Mutating an antibody Fv against sporulation protein YqfC

Target, sporulation protein YqfC from Eubacteriales: MEIPEDTFPGCAYLQLFGNRQMKLENYSRIIDYDEKKLLLQCKTCQIELFGHDLLIREYSGTRLTVAGCIEQITFL

Starting Fv (each chain numbered sequentially, with H: marking heavy, L: light and no prefix the target): VH: QVQLQESGPELVKPGASVKISCKASGYTFTDYAMSWVKQSNGKSLEWIGIIFPKDGVANYNQKFKGKATLTVDQASSTAYMQLNSLTSEDSAVYYCVRVADSDSPFDYWGQGTTLTVSS VL: DIVLTQSPSSIYASLGERVTLTCKASQDIKGWLNWFQQKPGKSPKTLIYRASTLADGVPSRFSGGGSGQDYSLTISSLEFEDIGIYYCLQDYTSRPTFGGGTRLEIK

Backbone model:
């Protein structure tokens, strides 16, 4: 029996390319950002990234691409 | 037609503050980050910081923390930079610059705002 | 911070000459190097991004190259309108930095 495809409306989509890049869709806003930290508001939670050399490479609408070295992701 | 229109020249005394505006037109203001750049002595370029207009979040060059404050007004599509505790070393031309996707940063520049700090 | 060293600081060249400017980074910047032209009295204008990609509307006589720490901008045939200051910029890190500029003049 296959698990049904997850269709949560308005949920953030995170794509990780190792620990060096994260693509995010459907976030609500950036709360805090520097080379060590990125804090994001989403519909049902906050997402907190810690690492080093964090850099927002793409910023458009509700899409975001973060590069650098991601060491920790926390859902708050 | 993307255009960044900065406020006019400023002549101020040491110790004062100034707020430079950058009015954006020809694109969706909240879809692009905005950077500010200082040009000293007609040549030396320094990055001051970046603001993300949808969110109002800014990240600063360490050298300019406490000196510069970046804000936006989404309703008027305008970015602002406030410079505090001015000295003669702050005399420069200041540019706002649109930050595009990762492949073409700093693609449109304002015309520059000349700041002169004199006693 | 990543230091960008541009050389030479000034170039005097004749119309039609091939001109090459260099930008050396203090560390590998993985091709995240951009070139800007500032004509007298004007704002900077993007010429090249990602080391070698021409920005829209830039004449094909401009080209960029290099990798790692060593980058160059070439003007294949110098024209009078090319007078100005040329800057490199790295945006490899979240703290972008500029080179000191190369002033280009016509003999």
């Amino acid at each position: 029996m296959e698990i049904p495809e997850d269709t949560f409306p308005g949920c953030a989509y995170l794509q990780l390319f190792g620990n060096r890049q994260m693509k995010l869709e459907n976030y609500s806003r950036i709360i805090d950002y520097d080379e060590k930290k990125l804090l994001l508001q989403c519909k049902t939670c906050q997402i907190e990234l810690f690492g080093h050399d964090l850099l927002i490479r793409e910023y458009s609408g509700t899409r975001l691409t973060v590069a650098g070295c991601i060491e920790q992701i926390t859902f708050l | 037609q993307v255009q960044l229109q900065e406020s006019g020249p400023e002549l101020v005394k040491p110790g004062a503050s100034v707020k430079i505006s950058c009015k954006a037109s020809g694109y969706t203001f909240t879809d692009y980050a905005m950077s500010w750049v200082k040009q000293s002595n007609g040549k030396s370029l320094e990055w001051i910081g970046i603001i993300f207009p949808k969110d109002g979040v800014a990240n600063y060059n360490q050298k300019f923390k406490g000196k510069a404050t970046l804000t936006v007004d989404q309703a008027s599509s305008t970015a602002y930079m406030q410079l505090n505790s001015l000295t003669s070393e702050d005399s420069a031309v200041y540019y706002c610059v649109r930050v595009a996707d990762s492949d073409s940063p700093f693609d449109y520049w304002g015309q520059g705002t000349t700041l002169t700090v004199s006693s | 911070d990543i230091v960008l060293t541009q050389s030479p600081s000034s170039i005097y060249a004749s119309l039609g000459e091939r001109v090459t400017l260099t930008c050396k980074a203090s560390q590998d910047i993985k091709g995240w190097l951009n070139w800007f032209q500032q004509k007298p009295g004007k704002s900077p204008k993007t010429l090249i991004y990602r080391a070698s990609t021409l920005a829209d509307g830039v004449p094909s006589r401009f080209s960029g190259g290099g990798s790692g720490q060593d980058y160059s901008l070439t003007i294949s045939s110098l024209e009078f309108e090319d007078i100005g200051i040329y800057y490199c910029l790295q945006d490899y890190t979240s703290r972008p930095t500029f080179g000191g500029g190369t002033r280009l003049e016509i003999k």

All structures and outcomes here come from computed predictions, and no affinity was measured.

1. With H:A33P + H:N59Y, the binder was predicted to hold the target more firmly. In CDR-H1, H:Ala33 had only grazed the target's Tyr59, whereas proline packed against it. In CDR-H2, H:Asn59 had rested on Tyr33, and the longer tyrosine also reached Asp34 and hydrogen-bonded to Glu35. Both mutations added contact, so either could have been responsible. This variant became the working design.

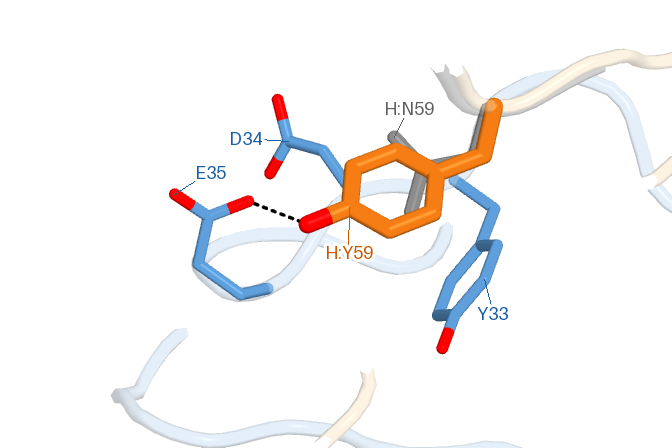
H:N59Y beside Tyr33, Asp34 and Glu35, with the old side chain gray, the new one orange and target residues blue. Dashes in these pictures mark polar contacts in a single prediction; the text goes by what most predictions agree on, which may be fewer bonds.

2. Once H:D31E + H:D101R + H:S104M were in the sequence, predicted affinity was higher. In CDR-H3, H:Asp101 had sat near the like-charged Glu58. Arginine removed that pairing, lay against Tyr59 and Ser60, and made a backbone-to-backbone hydrogen bond with Tyr59. H:Met104 covered Ile56 and Arg57, where serine had made no lasting contact, and the H:Asp103 backbone paired with that of Arg57. These gains apparently outweighed the losses, which included the bonds from H:Asp31 and H:Lys54 to Gly61. All three mutations were kept.

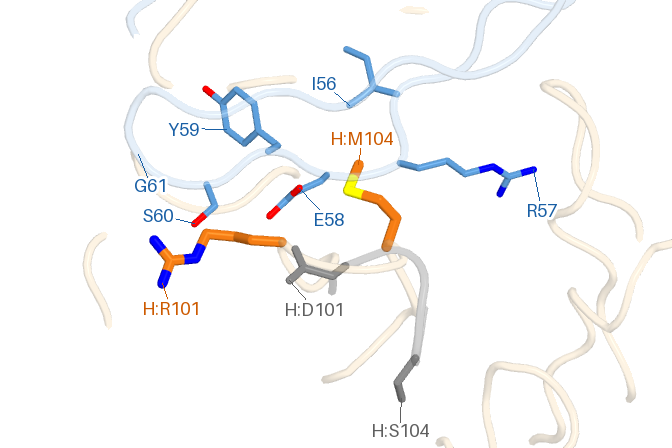
H:D101R + H:S104M along the target stretch from Ile56 to Gly61.

3. Introduced into this binder, H:Y59L + H:R101I + H:S102D was a large setback for predicted binding. Leucine still touched Tyr33 and Asp34, and isoleucine lay against Ile56, Arg57 and Tyr59, but the CDR-H3 backbone bonds to Tyr59 and Arg57 disappeared. H:Asp102 only brushed Arg57. Neither the hydrophobic contact nor a new salt bridge from L:Arg95 to Glu35 seemed to replace the backbone pairing, and the working design stayed as it was.

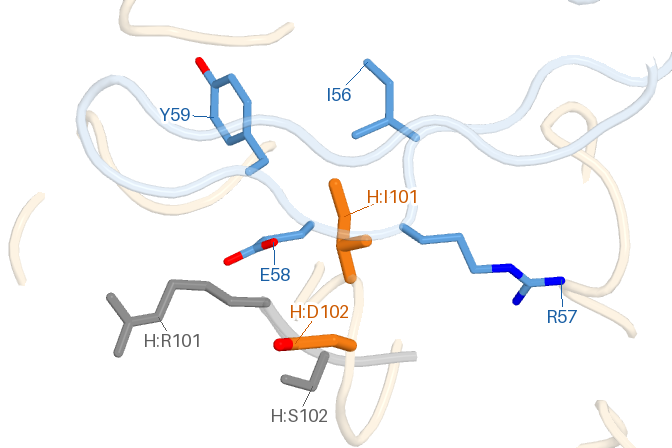
H:R101I + H:S102D near Ile56, Arg57, Glu58 and Tyr59, with the old binder laid onto the new pose.

4. With H:D55N + H:A58Q + H:Y59D, the modelled binder held the target far less firmly. H:Asp55 in CDR-H2 had nestled against Arg29 and Ile30, hydrogen-bonding to the Ile30 backbone and to Tyr59. The variant docked differently, with H:Asn55 bonded to the Ile56 backbone, H:Gln58 grazing Tyr59, and H:Asp59 beside Tyr59, Ser60 and Gly61. Since the whole pose changed, no single mutation could be blamed. None was kept.

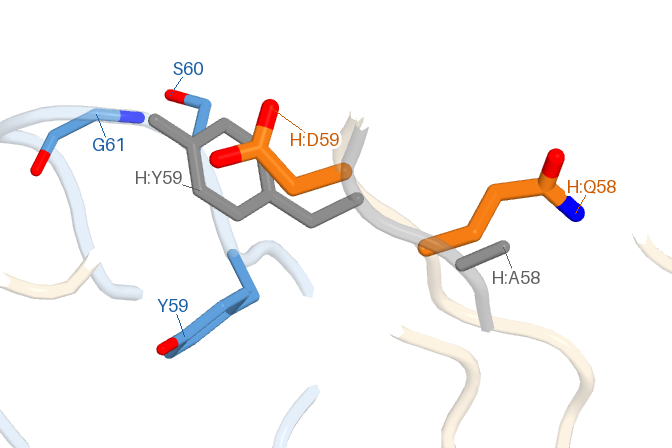
H:Y59D + H:A58Q near Tyr59, Ser60 and Gly61, with the old binder laid onto the new pose.

5. Once H:E31S + H:D55T + H:D103N were in place, computed affinity was much lower. The pose changed again: H:Thr55 sat by Leu55 and bonded to the Ile56 backbone, while H:Ser31 and H:Asn103 only skimmed Tyr33 and Ile31, respectively. The H:Asp55 network and the H:Asp103 backbone bond to Arg57 were both gone, suggesting that one or both had helped orient the Fv. The variant was dropped.

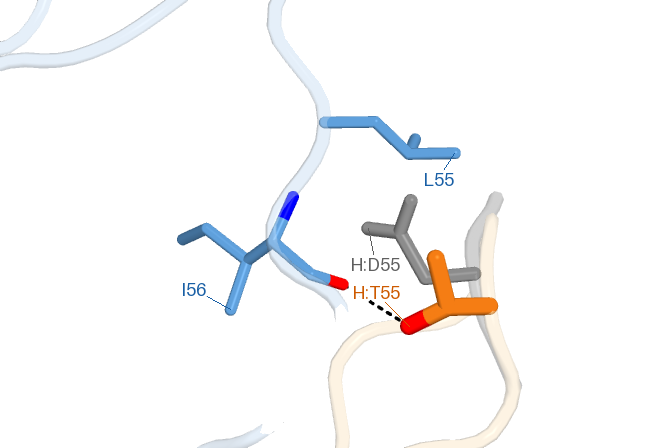
H:D55T near Leu55 and Ile56, with the old binder laid onto the new pose.

6. Adding H:T30S + H:Y59R + H:D103E was a major setback for modelled binding. H:Ser30 stayed as peripheral as the threonine, and H:Arg59 kept the contacts with Tyr33 and Asp34 while adding a hydrogen bond to Tyr33. The likelier trouble lay in CDR-H3, where H:Glu103 lost the backbone bond to Arg57, H:Arg101 lost its bond to Tyr59, and H:Met104 came off Ile56 and Arg57. Keeping the negative charge had not kept the loop seated, and the set was discarded.

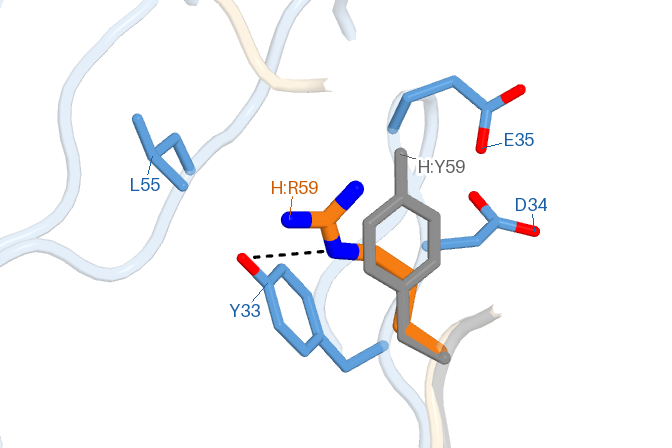
H:Y59R with the target's Tyr33, Asp34, Glu35 and Leu55.

7. With H:G56E + H:Y59N + L:K30R, the binder was predicted to grip the target more firmly. The restored H:Asn59 touched Tyr33 and Asp34 as tyrosine had. Neither H:56 in CDR-H2 nor L:30 in CDR-L1 made steady contact before or after, and L:Ser94 eased away from Leu55. The contacts did not explain this gain. All three mutations entered the working design.

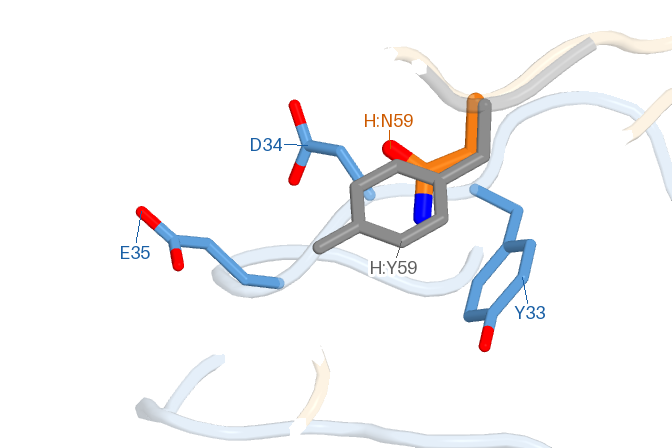
H:Y59N with the target's Tyr33, Asp34 and Glu35.

8. Once H:D55T + H:R101S were in the sequence, expected affinity was far lower. The variant could not be placed reliably on the target, so there were no new contacts to read. The old residues had both hydrogen-bonded to Tyr59, from different loops, and H:Asp55 had also held Ile30. Disturbing both anchors together was plausibly too much. The pair was not carried forward.

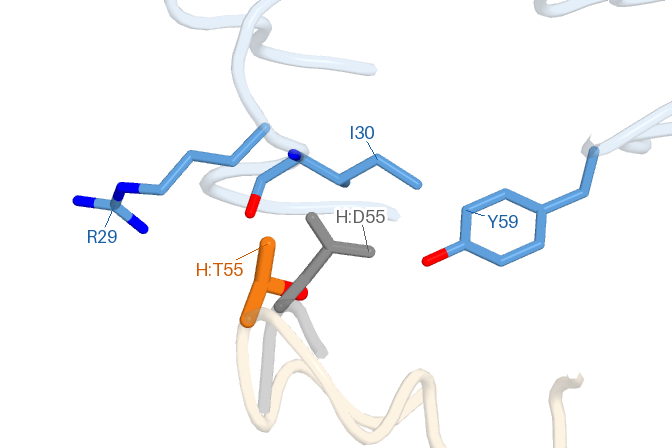
H:D55T near Arg29, Ile30 and Tyr59, with the variant laid onto the earlier design's pose.

9. Introduced into the working design, H:R101S + L:Y92T + L:S94H was a setback for predicted binding. H:Ser101 kept the backbone bond to Tyr59 but lacked arginine's packing against it. In CDR-L3, L:Thr92 still bonded to Arg57 through its backbone, and L:His94 leaned on Glu35, which serine had only skimmed. Losing the long side chain over Tyr59 was one plausible cost, although H:Val57 also left Asp32. The variant was set aside.

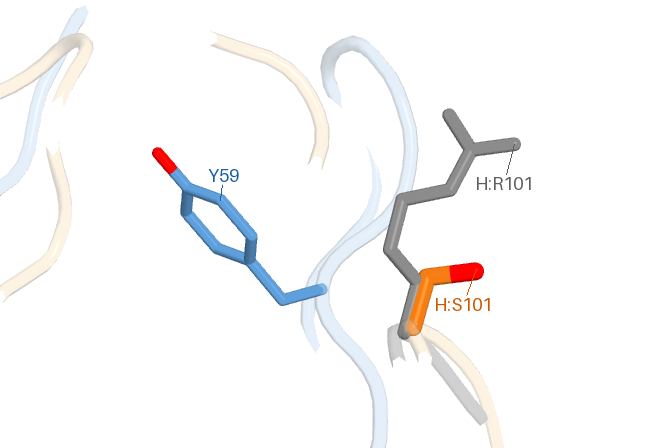
H:R101S beside the target's Tyr59.

10. With H:M104K + L:W32E + L:S94L, the binder's computed hold was much weaker. Lysine abandoned methionine's contacts with Ile56 and Arg57. In CDR-L1, glutamate swapped tryptophan's packing against Arg57 for a salt bridge, and the L:Tyr92 bond to Arg57 vanished. L:Leu94 spread over Tyr33, Asp34, Glu35 and Leu55 without rescuing the variant, which was dropped. The Ile56 and Arg57 patch appeared to be better served by nonpolar cover than by added charges.

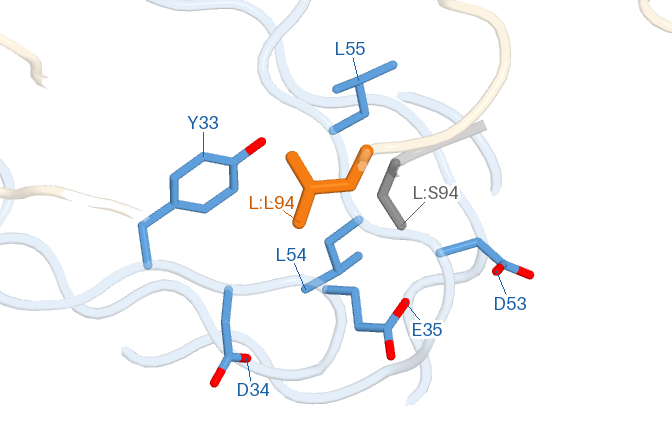
L:S94L among Tyr33, Asp34, Glu35, Asp53, Leu54 and Leu55.

11. Once H:D55E + H:S102G + L:S94N were in place, predicted affinity fell sharply. Glutamate reproduced the contacts of H:Asp55, and L:Asn94 bonded to the Leu54 backbone and touched Leu55. CDR-H3, however, rearranged: H:Gly102 took over the backbone bond to Tyr59, H:Arg101 left that residue, and H:Asp103 lost its bond to Arg57. Glycine's flexibility may have let the loop slip, though a cost from the longer glutamate could not be excluded. Nothing was kept.

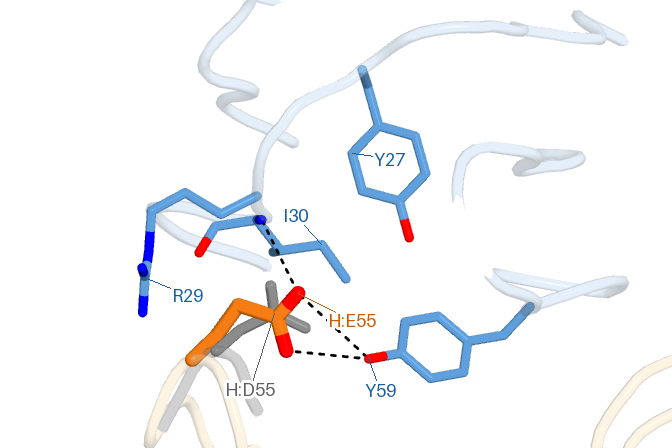
H:D55E with the target's Tyr27, Arg29, Ile30 and Tyr59.

12. Bringing in H:F52W + L:D91I + L:T93S was a severe setback for computed binding. H:Phe52 in CDR-H2 had fitted among Ile30, Tyr33, Ile56 and Tyr59. The bulkier tryptophan lost Ile30, and nearby H:Asp55 came away from Arg29. L:Ile91 kept the backbone bond to Arg57 but removed a negative charge near it, while L:Ser93 stayed marginal at Leu55. Poorer ring fit, the lost charge or both could have mattered. The working design was unchanged.

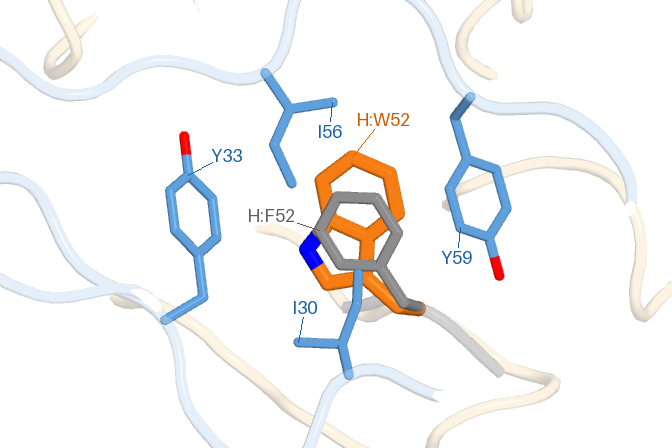
H:F52W among Ile30, Tyr33, Ile56 and Tyr59.

13. With H:D55M + L:S94T, the binder was expected to hold the target far less firmly. Methionine lay across Tyr27, Arg29, Ile30 and Tyr59, and its backbone bonded to Arg29, but aspartate's hydrogen bonds to Ile30 and Tyr59 were gone. H:Phe52 also lost Ile30, while L:Thr94 settled against Glu35 and Asp53. Broader contact seemed a poor substitute for well-placed polar bonds at H:55, and the pair was discarded.

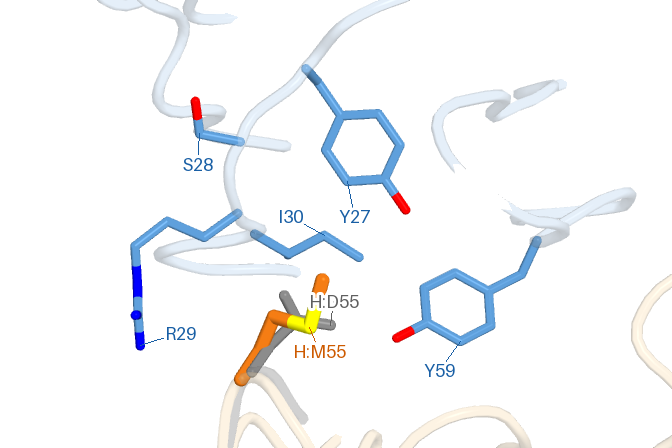
H:D55M with the target's Tyr27, Ser28, Arg29, Ile30 and Tyr59.

14. Once H:N59R + L:Y92V were in the sequence, modelled affinity was about the same. Arginine kept the contacts with Tyr33 and Asp34 and added a hydrogen bond to Tyr33. Valine preserved the bond to Arg57, which came from the backbone and needed no aromatic ring. Tolerance of H:Arg59 here suggested that the other mutations had driven the loss in variant 6. With no clear gain, the working design stood.

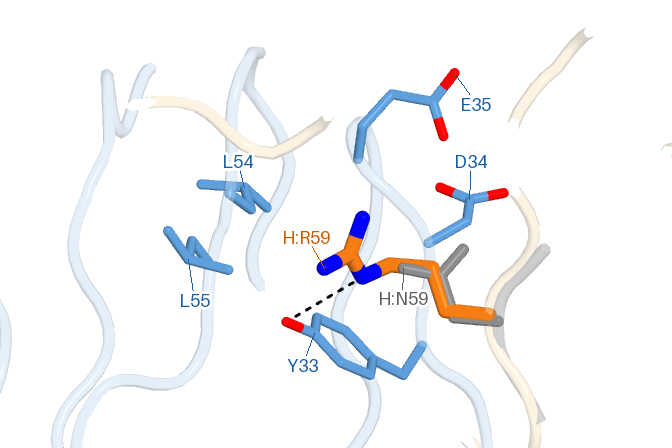
H:N59R with the target's Tyr33, Asp34, Glu35, Leu54 and Leu55.

15. Introduced into this binder, L:Y92F + L:S94A was a roughly neutral change for predicted binding. Phenylalanine maintained the backbone bond to Arg57, and alanine rested against Asp53, where serine had made only glancing contact. Neither hydroxyl group seemed to contribute much. The pair was not adopted.

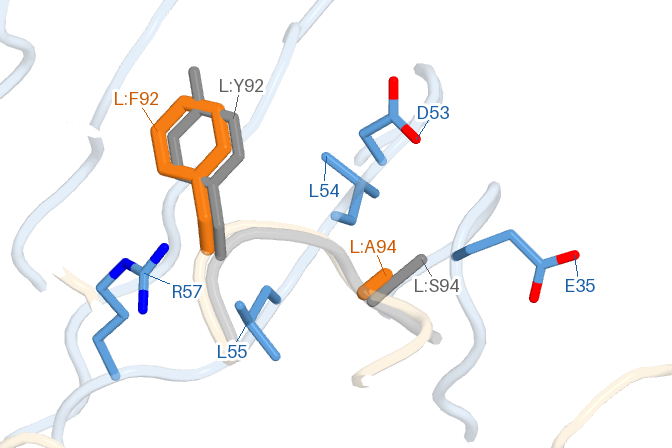
L:S94A + L:Y92F near Glu35, Asp53, Leu54, Leu55 and Arg57.

16. With H:S102A + L:W32Y + L:D91S, the modelled binder held the target less firmly. H:Ala102 grazed Arg57 and Glu58 as serine had, L:Tyr32 still lay against Arg57, and L:Ser91 retained the backbone bond to it. Elsewhere, H:Val57 lost Ile31 and H:Lys54 gained a bond to Gly61. These small shifts explained little, but a smaller ring and one less acid may have suited the positive Arg57 less well. The variant was dropped.

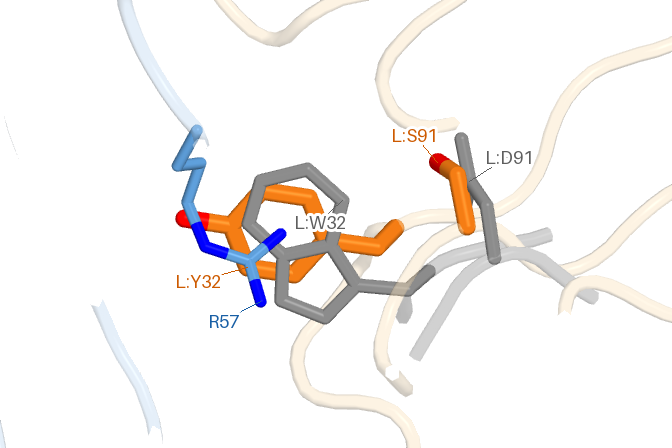
L:D91S + L:W32Y around the target's Arg57.

17. Once H:F52Y + L:D91N + L:Y92F were in place, predicted affinity was lower. Like tryptophan before it, H:Tyr52 kept Tyr33, Ile56 and Tyr59 but lost Ile30. Both light-chain positions still bonded to Arg57 through their backbones. Because L:Y92F had been tolerated in variant 15, the likelier causes were a hydroxyl added to a largely hydrophobic site and the charge removed at L:91. None of these mutations was retained.

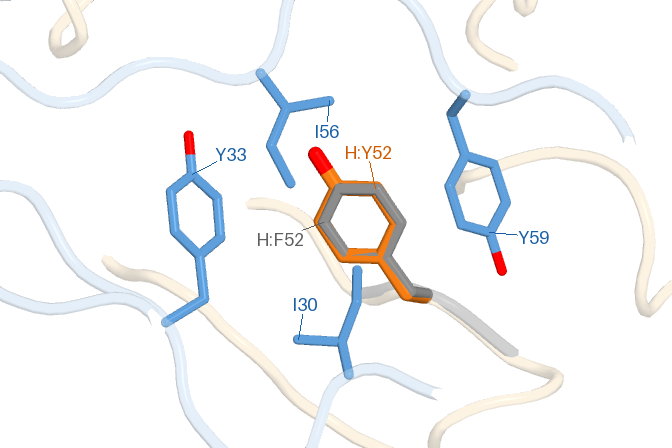
H:F52Y among Ile30, Tyr33, Ile56 and Tyr59.

18. Adding H:F52N + H:N59G + L:S94R was a large setback for computed binding. No dependable pose emerged, so only the old contacts offered clues. Asparagine removed the ring that had joined Ile30, Tyr33, Ile56 and Tyr59, glycine removed the side chain beside Tyr33 and Asp34, and arginine put bulk at a lightly engaged position. Loss of the ring was a plausible cause, but it was not tested alone. The variant was set aside.

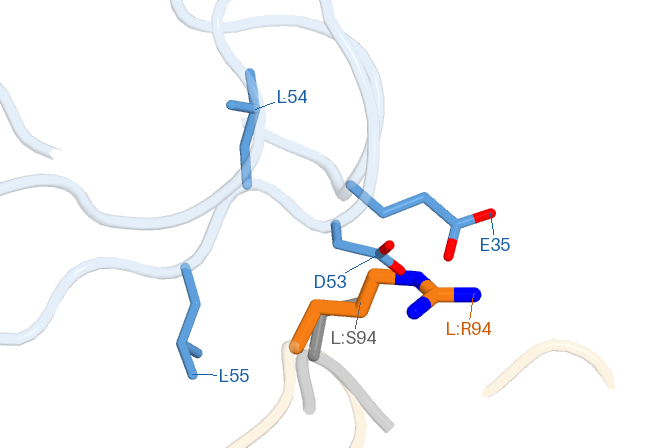
L:S94R near Glu35, Asp53, Leu54 and Leu55, with the variant laid onto the earlier design's pose.

The best design overall was variant 7, which differed from the start by H:D31E + H:A33P + H:G56E + H:D101R + H:S104M + L:K30R. It was predicted to bind far better than the starting Fv, and its interface was modelled with confidence.

Final sequence: VH: QVQLQESGPELVKPGASVKISCKASGYTFTEYPMSWVKQSNGKSLEWIGIIFPKDEVANYNQKFKGKATLTVDQASSTAYMQLNSLTSEDSAVYYCVRVARSDMPFDYWGQGTTLTVSS VL: DIVLTQSPSSIYASLGERVTLTCKASQDIRGWLNWFQQKPGKSPKTLIYRASTLADGVPSRFSGGGSGQDYSLTISSLEFEDIGIYYCLQDYTSRPTFGGGTRLEIK

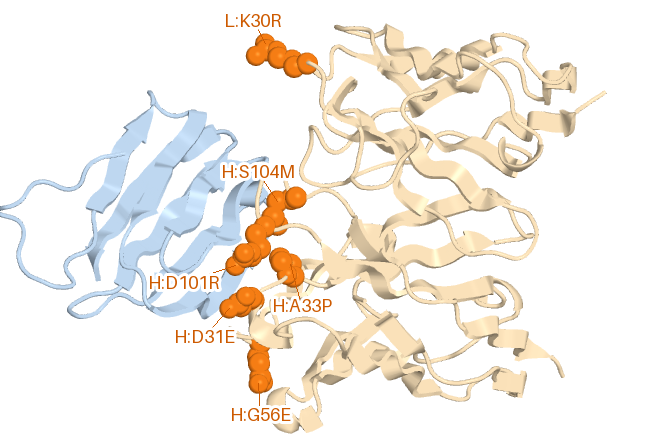
The whole final complex, with the target pale blue, the binder pale orange and side chains that differ from the start as orange spheres.

The predictions favored a binder that gripped the target's strands in three places, although mutations always came in groups, so each residue's role was an inference. In CDR-H2, they favored phenylalanine at H:52 for the Ile30, Tyr33, Ile56 and Tyr59 patch, and aspartate at H:55 for hydrogen bonds to Ile30 and Tyr59. H:Val57 and, from CDR-H1, H:Pro33 added compact nonpolar contact. In CDR-H3, they favored backbone pairing from H:Arg101 and H:Asp103 to Tyr59 and Arg57, with a long, non-acidic side chain at H:101 and a hydrophobic one at H:104. In the light chain, they favored surrounding Arg57 with the large ring of L:Trp32, an acid at L:91, and backbone bonds from L:91 and L:92.

There was room for variation at H:59, L:92 and, with a small residue, L:94. The predictions disfavored combinations that replaced H:Phe52 or H:Asp55, unseated the CDR-H3 backbone, or stripped nonpolar cover or negative charge from around Arg57. Extra contacts at the rim and new salt bridges did not make up for those losses.